The target is a translation elongation factor-like protein from Candidatus Niyogibacteria.

Target sequence: MAKDKPLGKVSHYFDKAMVAVIKLDGGLKVGDEVKFVKGEEEFSQTIDSMQIEHESIKSAKKGQETAVKVNQPAREGTLVYKA

Starting antibody Fv, with each chain numbered sequentially: VH: EVKLVESGEGLVKPGGSLKLSCAASGFTFDLYGMSWVRQTPEKRLDWVAYIRSDGSKKYYADTVKGRFTISRDNARNTLYLQMSSLKSEDTAMYYCTRGSQASWLYGLEVWGTGTTVTVSS VL: DIVMTQSQKFMSTSVGDRVSVTCKASQNIGLYLAWYQQKSGQSPKVVIYSADYRHSGVPDRFTGSGSGTDFTLTISNVQSEDLAEYFCHQLYNYRGTFGGGTKLEIK

Folding the sequences together gives this model.
């Protein structure tokens, strides 16, 4: 399990909606497996949906912020890695 | 610093035309959808129009549909509002606004300083 | 359009008091509600988003609550600088409508 450069970082987490906003440093697509890491806490999931401007998208690129539904809390500062 | 600065203020007669501009700086303009919101002399805030970050979709309030055109030039970091067939009820302070690129849950995080349109006979 | 109603147009209070500004939506808008503060001569500024999250730099005496159709902005320990007009705003759809505003006066 390599911890190279993160794919992105969670900039905000809406806990009632379980939606993480990720500022991307690399590409991300629906269907990708990713790992969320903050301190000792980590979990993996497949990205099932992504949104920009309240609209579903299939892929996002470096520099974009995308809203992603998460299965577990991914609070601000959580790093995102490609699995 | 993130900034939005409107220009194009004017006094026009009913039926006239006016074009507003909004210069954006301090952020990557083509990543954000943009809106025009106006404030009437009675201080009511009315949403006017929205344009997606890439310009692919445009939305208008019913009260301006067919008379106003929102547009953007991403190479020049500029948002526009072309107004025609102006009516006295279009008199307002017009604000350029930006929300979050990811989700509308954030609201309108950045507002310009506003520019005044007065429609008077 | 989704109608946003702020039934209180004016409110008067004193420094140190607690006030609540209400906003009602004509249909369920979930959590897609923001509150704006506008001081005289200035542009509106977002203070609360997603019904109950404070925007960066907003004092913790500002609290948002509610979901669905009924929303409240509460200002505890009111300060003189809170003199402003407060607007709610739905972002459930592109047509984002605003409440009529509530002007808070500080005695």

Every structure and binding outcome described here comes from computation, and none has been measured.

## Trial 1: light Y32I

Light Y32I, in CDR-L1, leaves predicted binding about the same. The tyrosine rests against target H54, whereas isoleucine finds no lasting contact. Light Y94 picks up H54 and a hydrogen bond to the backbone of target E53, while heavy A102 loses target V21, E65 and T66. These shifts may offset one another. The starting design remains the template.

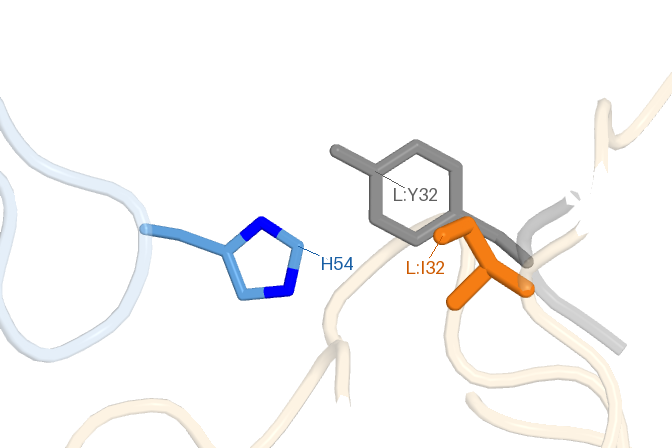
Light Y32I beside target H54, with the old side chain in gray, the new one in orange and target residues in blue. The close-ups each come from a single predicted structure, whose polar contacts are dashed; only those that persist from model to model count as bonds in the text.

## Trial 2: light Y53F and L91Q

Together, light Y53F and L91Q are predicted to bind better. In CDR-L2, phenylalanine keeps the tyrosine's packing against target H12 and F14 but gives up its hydrogen bonds to target D15. In CDR-L3, glutamine grazes target H54, where leucine had no regular contact. The ring at light 53 seems to matter more than its hydroxyl, though neither change can be credited alone. Both enter the template.

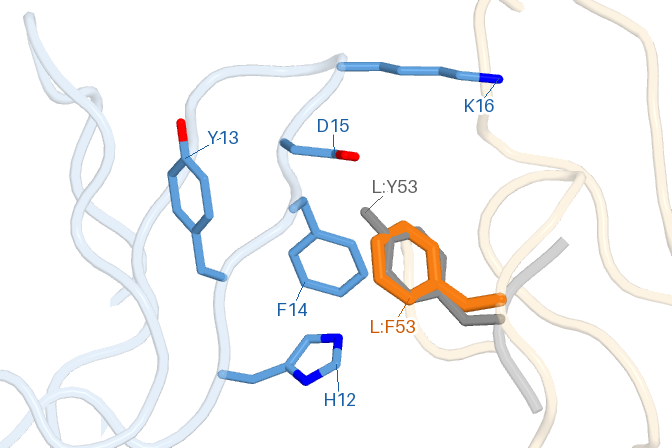
Light Y53F with target H12, Y13, F14, D15 and K16.

## Trial 3: light Y49F and Y92T

Combining light Y49F with Y92T brings a large predicted loss. Framework position 49 still lies against target H12 and F14, but without the hydroxyl it cannot hydrogen bond to H12. In CDR-L3, the backbone hydrogen bond from position 92 to target H54 dwindles to a faint touch. Heavy R52 and W104 also lose contacts with target E53. Either change could be responsible, and the template keeps both tyrosines.

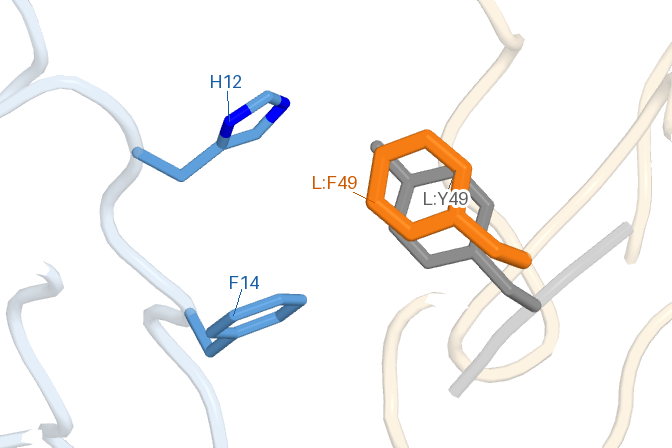
Light Y49F with target H12 and F14.

## Trial 4: heavy L105N

With heavy L105N, in CDR-H3, predicted binding is much weaker. Asparagine still meets target F14, but a polar amide is probably a poor substitute for leucine against an aromatic ring. The effects also spread: light L31 leaves target A17, and hydrogen bonds disappear between heavy R52 and the target E53 backbone and between light Y92 and target H54. Leucine stays.

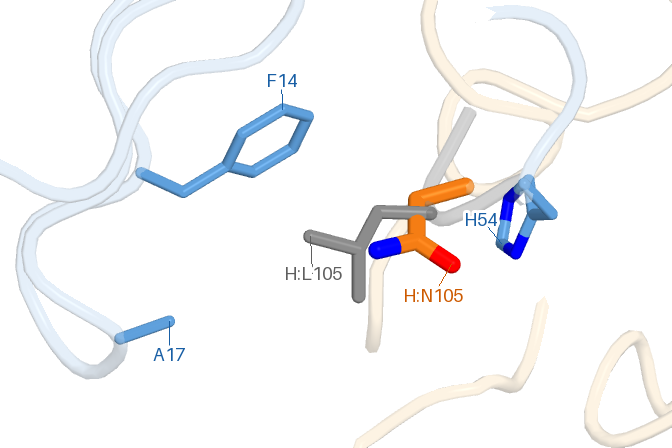
Heavy L105N with target F14, A17 and H54.

## Trial 5: heavy S103T and light I29V

The modelled interaction gets stronger with heavy S103T and light I29V. In CDR-H3, threonine's extra methyl group turns a glancing touch on target A67 into real packing. Neighbouring heavy A102 gains A67 too, along with backbone-to-backbone hydrogen bonds to target E53 and H54. It loses target V21, and heavy W104 loses target E53.

Light position 29, in CDR-L1, has no stable target contact with either residue. A better-seated CDR-H3 is a plausible explanation, but an indirect contribution from the valine cannot be excluded. Both changes are carried forward.

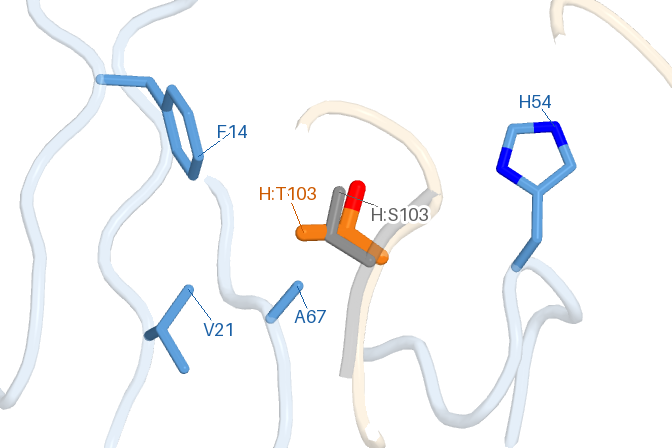
Heavy S103T with target F14, V21, H54 and A67.

## Trial 6: heavy W104S

Heavy W104S, in CDR-H3, is expected to hurt. Serine still contacts target H54, and heavy Y50 now joins it there. However, heavy A102 loses its backbone bond to H54 and its packing with target A67, and heavy R52 no longer lies against target E53. The bulky tryptophan may brace the loop as well as cover the histidine. It remains in the template.

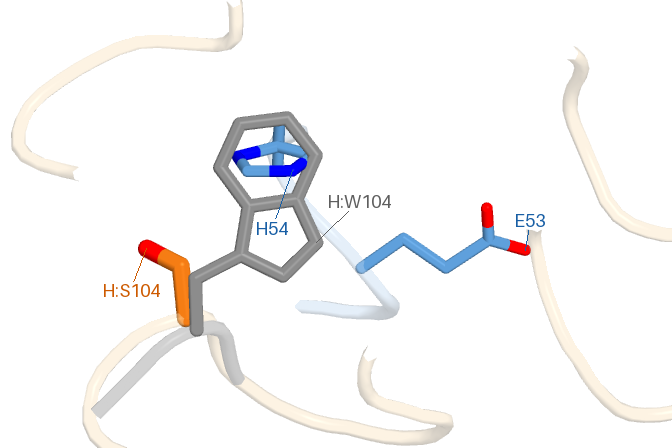
Heavy W104S with target E53 and H54.

## Trial 7: heavy E109Q

Heavy E109Q gives a predicted gain. Neither residue at this CDR-H3 position makes a lasting contact with the target, so the contacts do not explain the result. Removing a negative charge might suit a site that includes target D15, E53, E55 and E65, or it might alter the loop's shape. Glutamine joins the template.

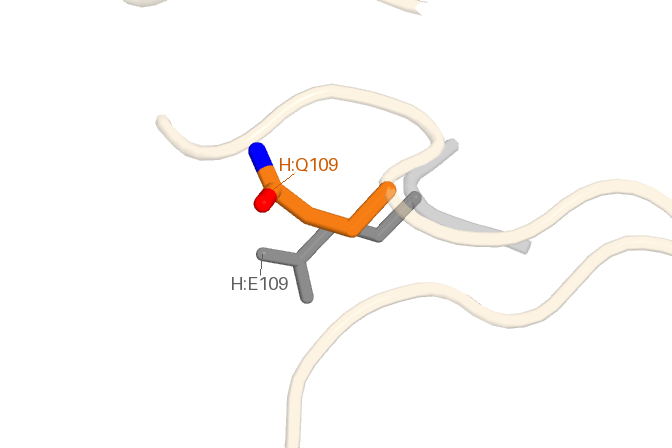
Heavy E109Q, with no target residue near enough to be drawn.

## Trial 8: heavy T103K and light S50D

Heavy T103K with light S50D is predicted to bind far worse. In the template, the threonine sits against target F14 and A67, and the CDR-L2 serine also meets F14. The variant cannot be placed reliably on the target, so its contacts are unknown. Both changes bring charge to a nonpolar patch, and lysine adds length, so either could be disruptive. Neither is kept.

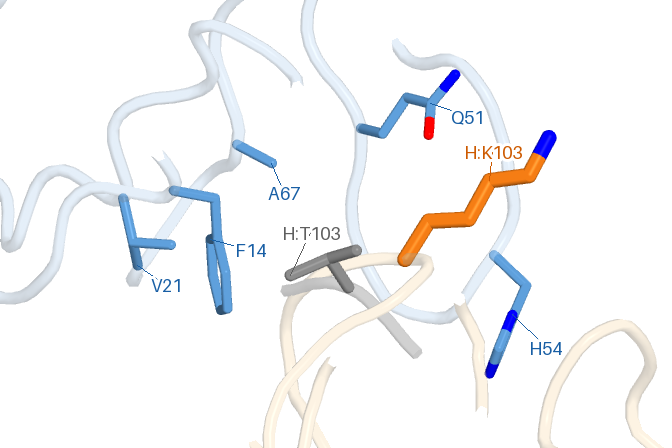
Heavy T103K with target F14, V21, Q51, H54 and A67.

## Trial 9: heavy Y106N and light D52T

Predicted binding falls sharply with heavy Y106N and light D52T. The CDR-H3 tyrosine spans target H12, F14 and V21, while the smaller asparagine reaches only F14. In CDR-L2, threonine gives up the aspartate's salt bridge to target K16 and only brushes it. Heavy Q101 loses its hydrogen bond to the target E65 backbone, although heavy L105 gains target V19. Lost aromatic coverage and lost charge pairing may both contribute. The template is unchanged.

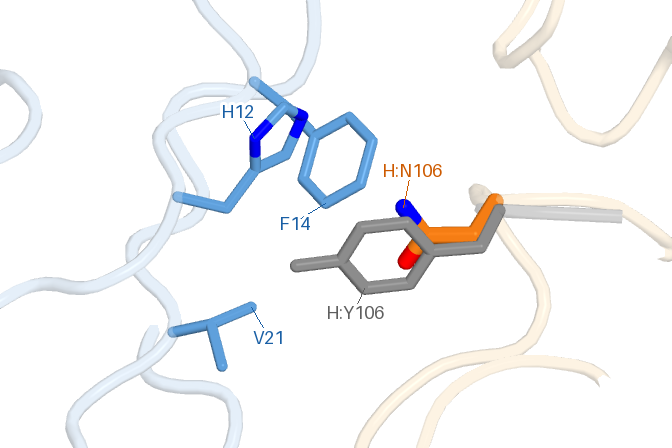
Heavy Y106N with target H12, F14 and V21.

## Trial 10: light L31I

Light L31I, in CDR-L1, weakens the modelled interaction. Leucine nestles against target K16 and A17, but isoleucine only skims them. The two are equal in size and similarly hydrophobic, which points to shape: isoleucine branches nearer the backbone and may fit this target loop less well. Leucine is retained.

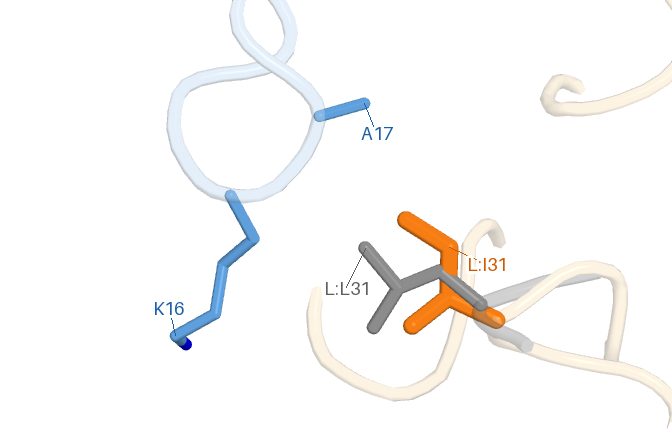
Light L31I with target K16 and A17.

## Trial 11: heavy K57M

Heavy K57M, in CDR-H2, makes little difference to predicted binding. Lysine forms a salt bridge with target E55, and methionine makes no persistent target contact. The bridge may be dispensable because heavy R52 also pairs with E55. With no predicted gain, the template keeps lysine.

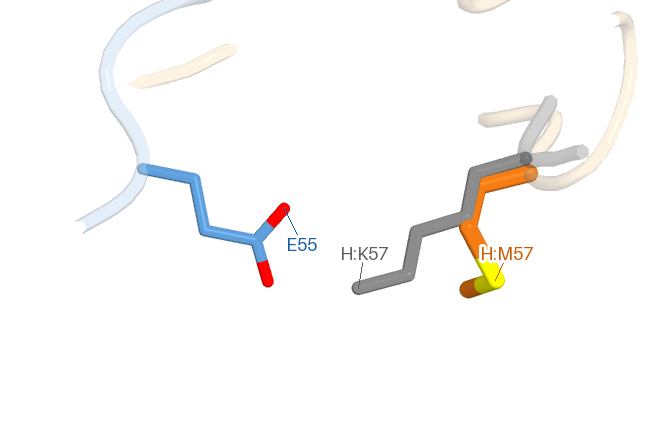
Heavy K57M with target E55.

## Trial 12: heavy S53T

The variant with heavy S53T, in CDR-H2, is predicted to bind worse. Threonine preserves serine's backbone and side-chain hydrogen bonds to target E53 and adds some packing. Next door, heavy R52 gains a salt bridge to E53 but loses its bond to the E53 backbone and its packing against target E55. The added methyl may unsettle a well-placed arginine, so new contacts need not mean a better fit. Serine stays.

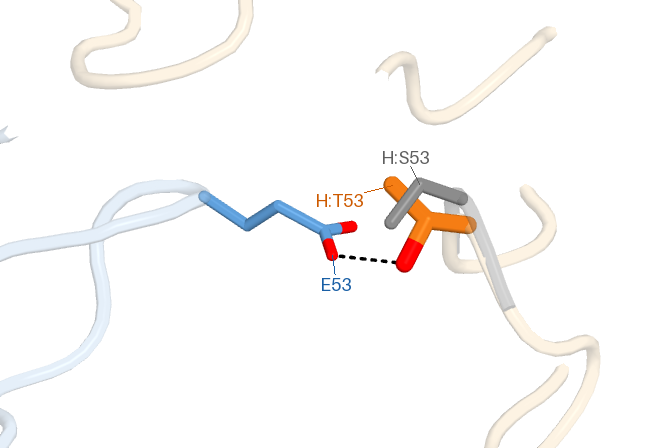
Heavy S53T with target E53.

## Trial 13: heavy S100G

Heavy S100G, in CDR-H3, is expected to help. Serine makes only marginal contact with target E53, and glycine has no regular contact, but heavy A102 now lies against target E65. Glycine's small size and backbone freedom may let the loop settle more closely onto the target. The change becomes part of the template.

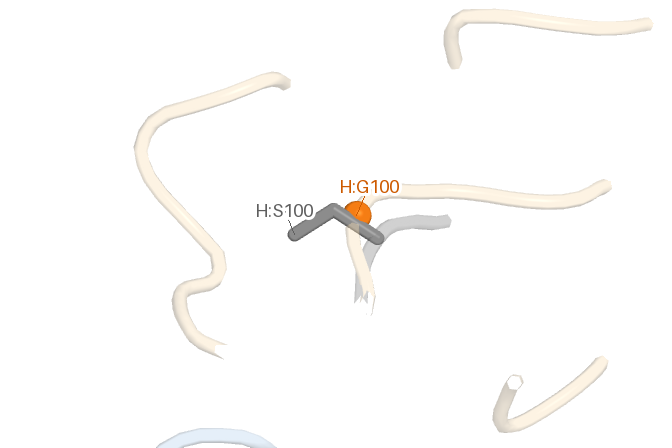
Heavy S100G, with no target residue within drawing range.

## Trial 14: heavy A102L

A large predicted loss follows heavy A102L. This CDR-H3 alanine tucks against target E65, T66 and A67 while its backbone hydrogen bonds to that of target E53 and H54. With leucine, the model finds no dependable binding arrangement. The space is probably too tight for a larger side chain, which would push the paired backbones apart. Alanine is kept.

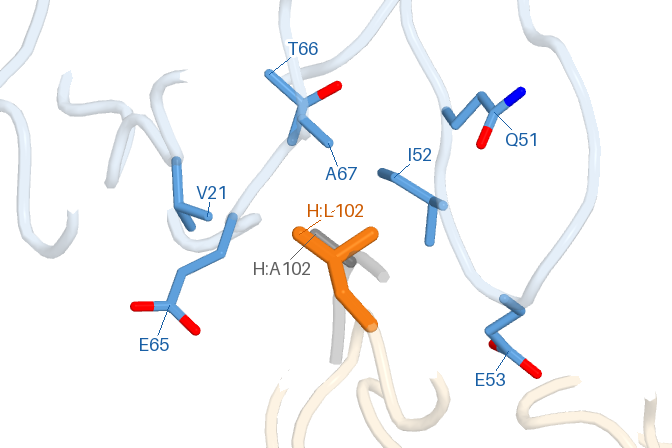
Heavy A102L with target V21, Q51, I52, E53, E65, T66 and A67.

## Trial 15: heavy T103L and light F53Y

Pairing heavy T103L with light F53Y makes predicted binding much weaker. Leucine contacts target F14 and A67, as threonine does. The restored tyrosine keeps target H12 and F14 and adds hydrogen bonds to target D15 and the Y13 backbone, while light L31 loses target A17. These contacts do not readily explain so large a drop. Crowding by leucine or the cost of burying a hydroxyl might contribute, but the trial cannot separate them. Neither change is adopted.

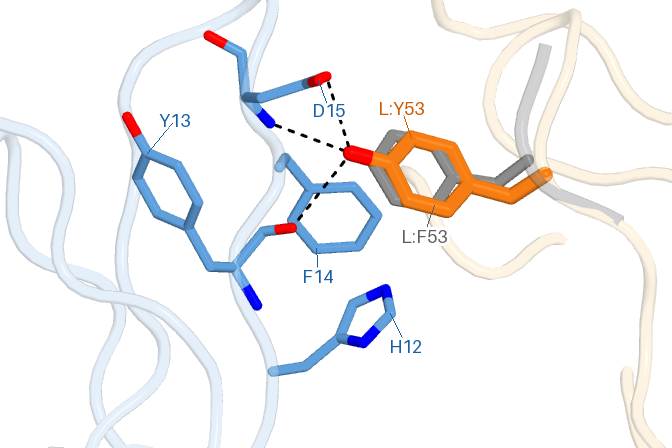
Light F53Y with target H12, Y13, F14 and D15.

## Trial 16: heavy G33T and S53D

With heavy G33T and S53D, the modelled interaction gets far weaker. In CDR-H1, threonine contacts and hydrogen bonds to target E53, which glycine only grazes. In CDR-H2, aspartate loses serine's bonds to that glutamate and may repel it. Heavy R52 loses its bond to the E53 backbone and its packing with target E53 and E55, while light Y32 gains a hydrogen bond to target H54. Repulsion and crowding are both plausible, and the template stands.

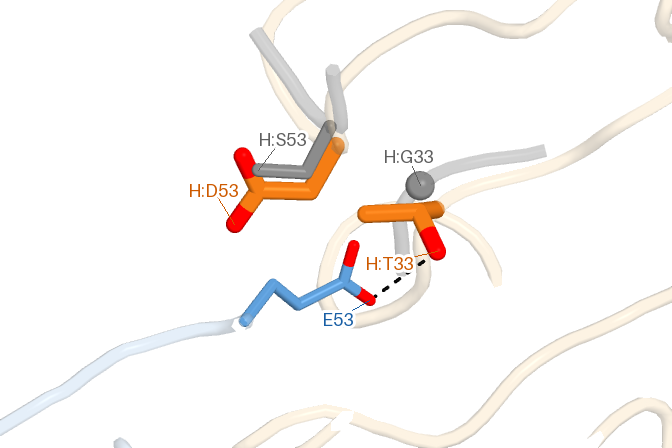
Heavy G33T and S53D with target E53.

## What the predictions favor

The best design is the template from trial 13, carrying heavy S100G, S103T and E109Q and light I29V, Y53F and L91Q. Its interface is modelled with confidence, and it is predicted to bind far better than the starting design.

Final sequences: VH: EVKLVESGEGLVKPGGSLKLSCAASGFTFDLYGMSWVRQTPEKRLDWVAYIRSDGSKKYYADTVKGRFTISRDNARNTLYLQMSSLKSEDTAMYYCTRGGQATWLYGLQVWGTGTTVTVSS VL: DIVMTQSQKFMSTSVGDRVSVTCKASQNVGLYLAWYQQKSGQSPKVVIYSADFRHSGVPDRFTGSGSGTDFTLTISNVQSEDLAEYFCHQQYNYRGTFGGGTKLEIK

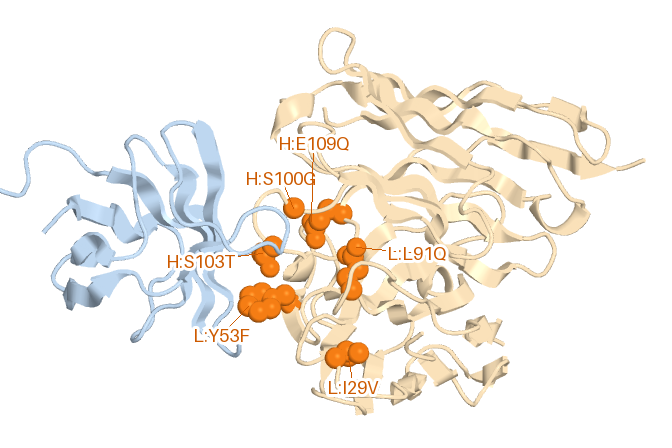
The final complex, with the target in pale blue, the binder in pale orange and side chains that differ from the start as orange spheres.

The predictions favor a CDR-H3 that fits closely, with heavy Q101 and A102 pairing their backbones with target E53 and, for A102, H54. That fit appears to suit glycine at heavy 100, alanine at 102, a compact threonine at 103 and a large tryptophan at 104. Neutral glutamine is preferred to glutamate at heavy 109.

Around target H12, F14 and V21, they favor aromatic and hydrophobic cover from heavy L105 and Y106 and light Y49 and F53, with Y49 also hydrogen bonding to H12. The target's K16 and A17 are well served by light L31, with light D52 supplying an opposite charge for K16. Target E53 and E55 call for hydrogen-bond donors and positive charge from heavy Y50, R52 and S53, whereas the salt bridge from heavy K57 appears optional.

The predictions argue against added bulk at heavy 102, small polar replacements at heavy 104 and 105, and branching near the backbone at heavy 53 or light 31. On the less certain evidence of paired changes, they also discourage long side chains at heavy 103, new charges beside target F14 and an acidic residue facing target E53.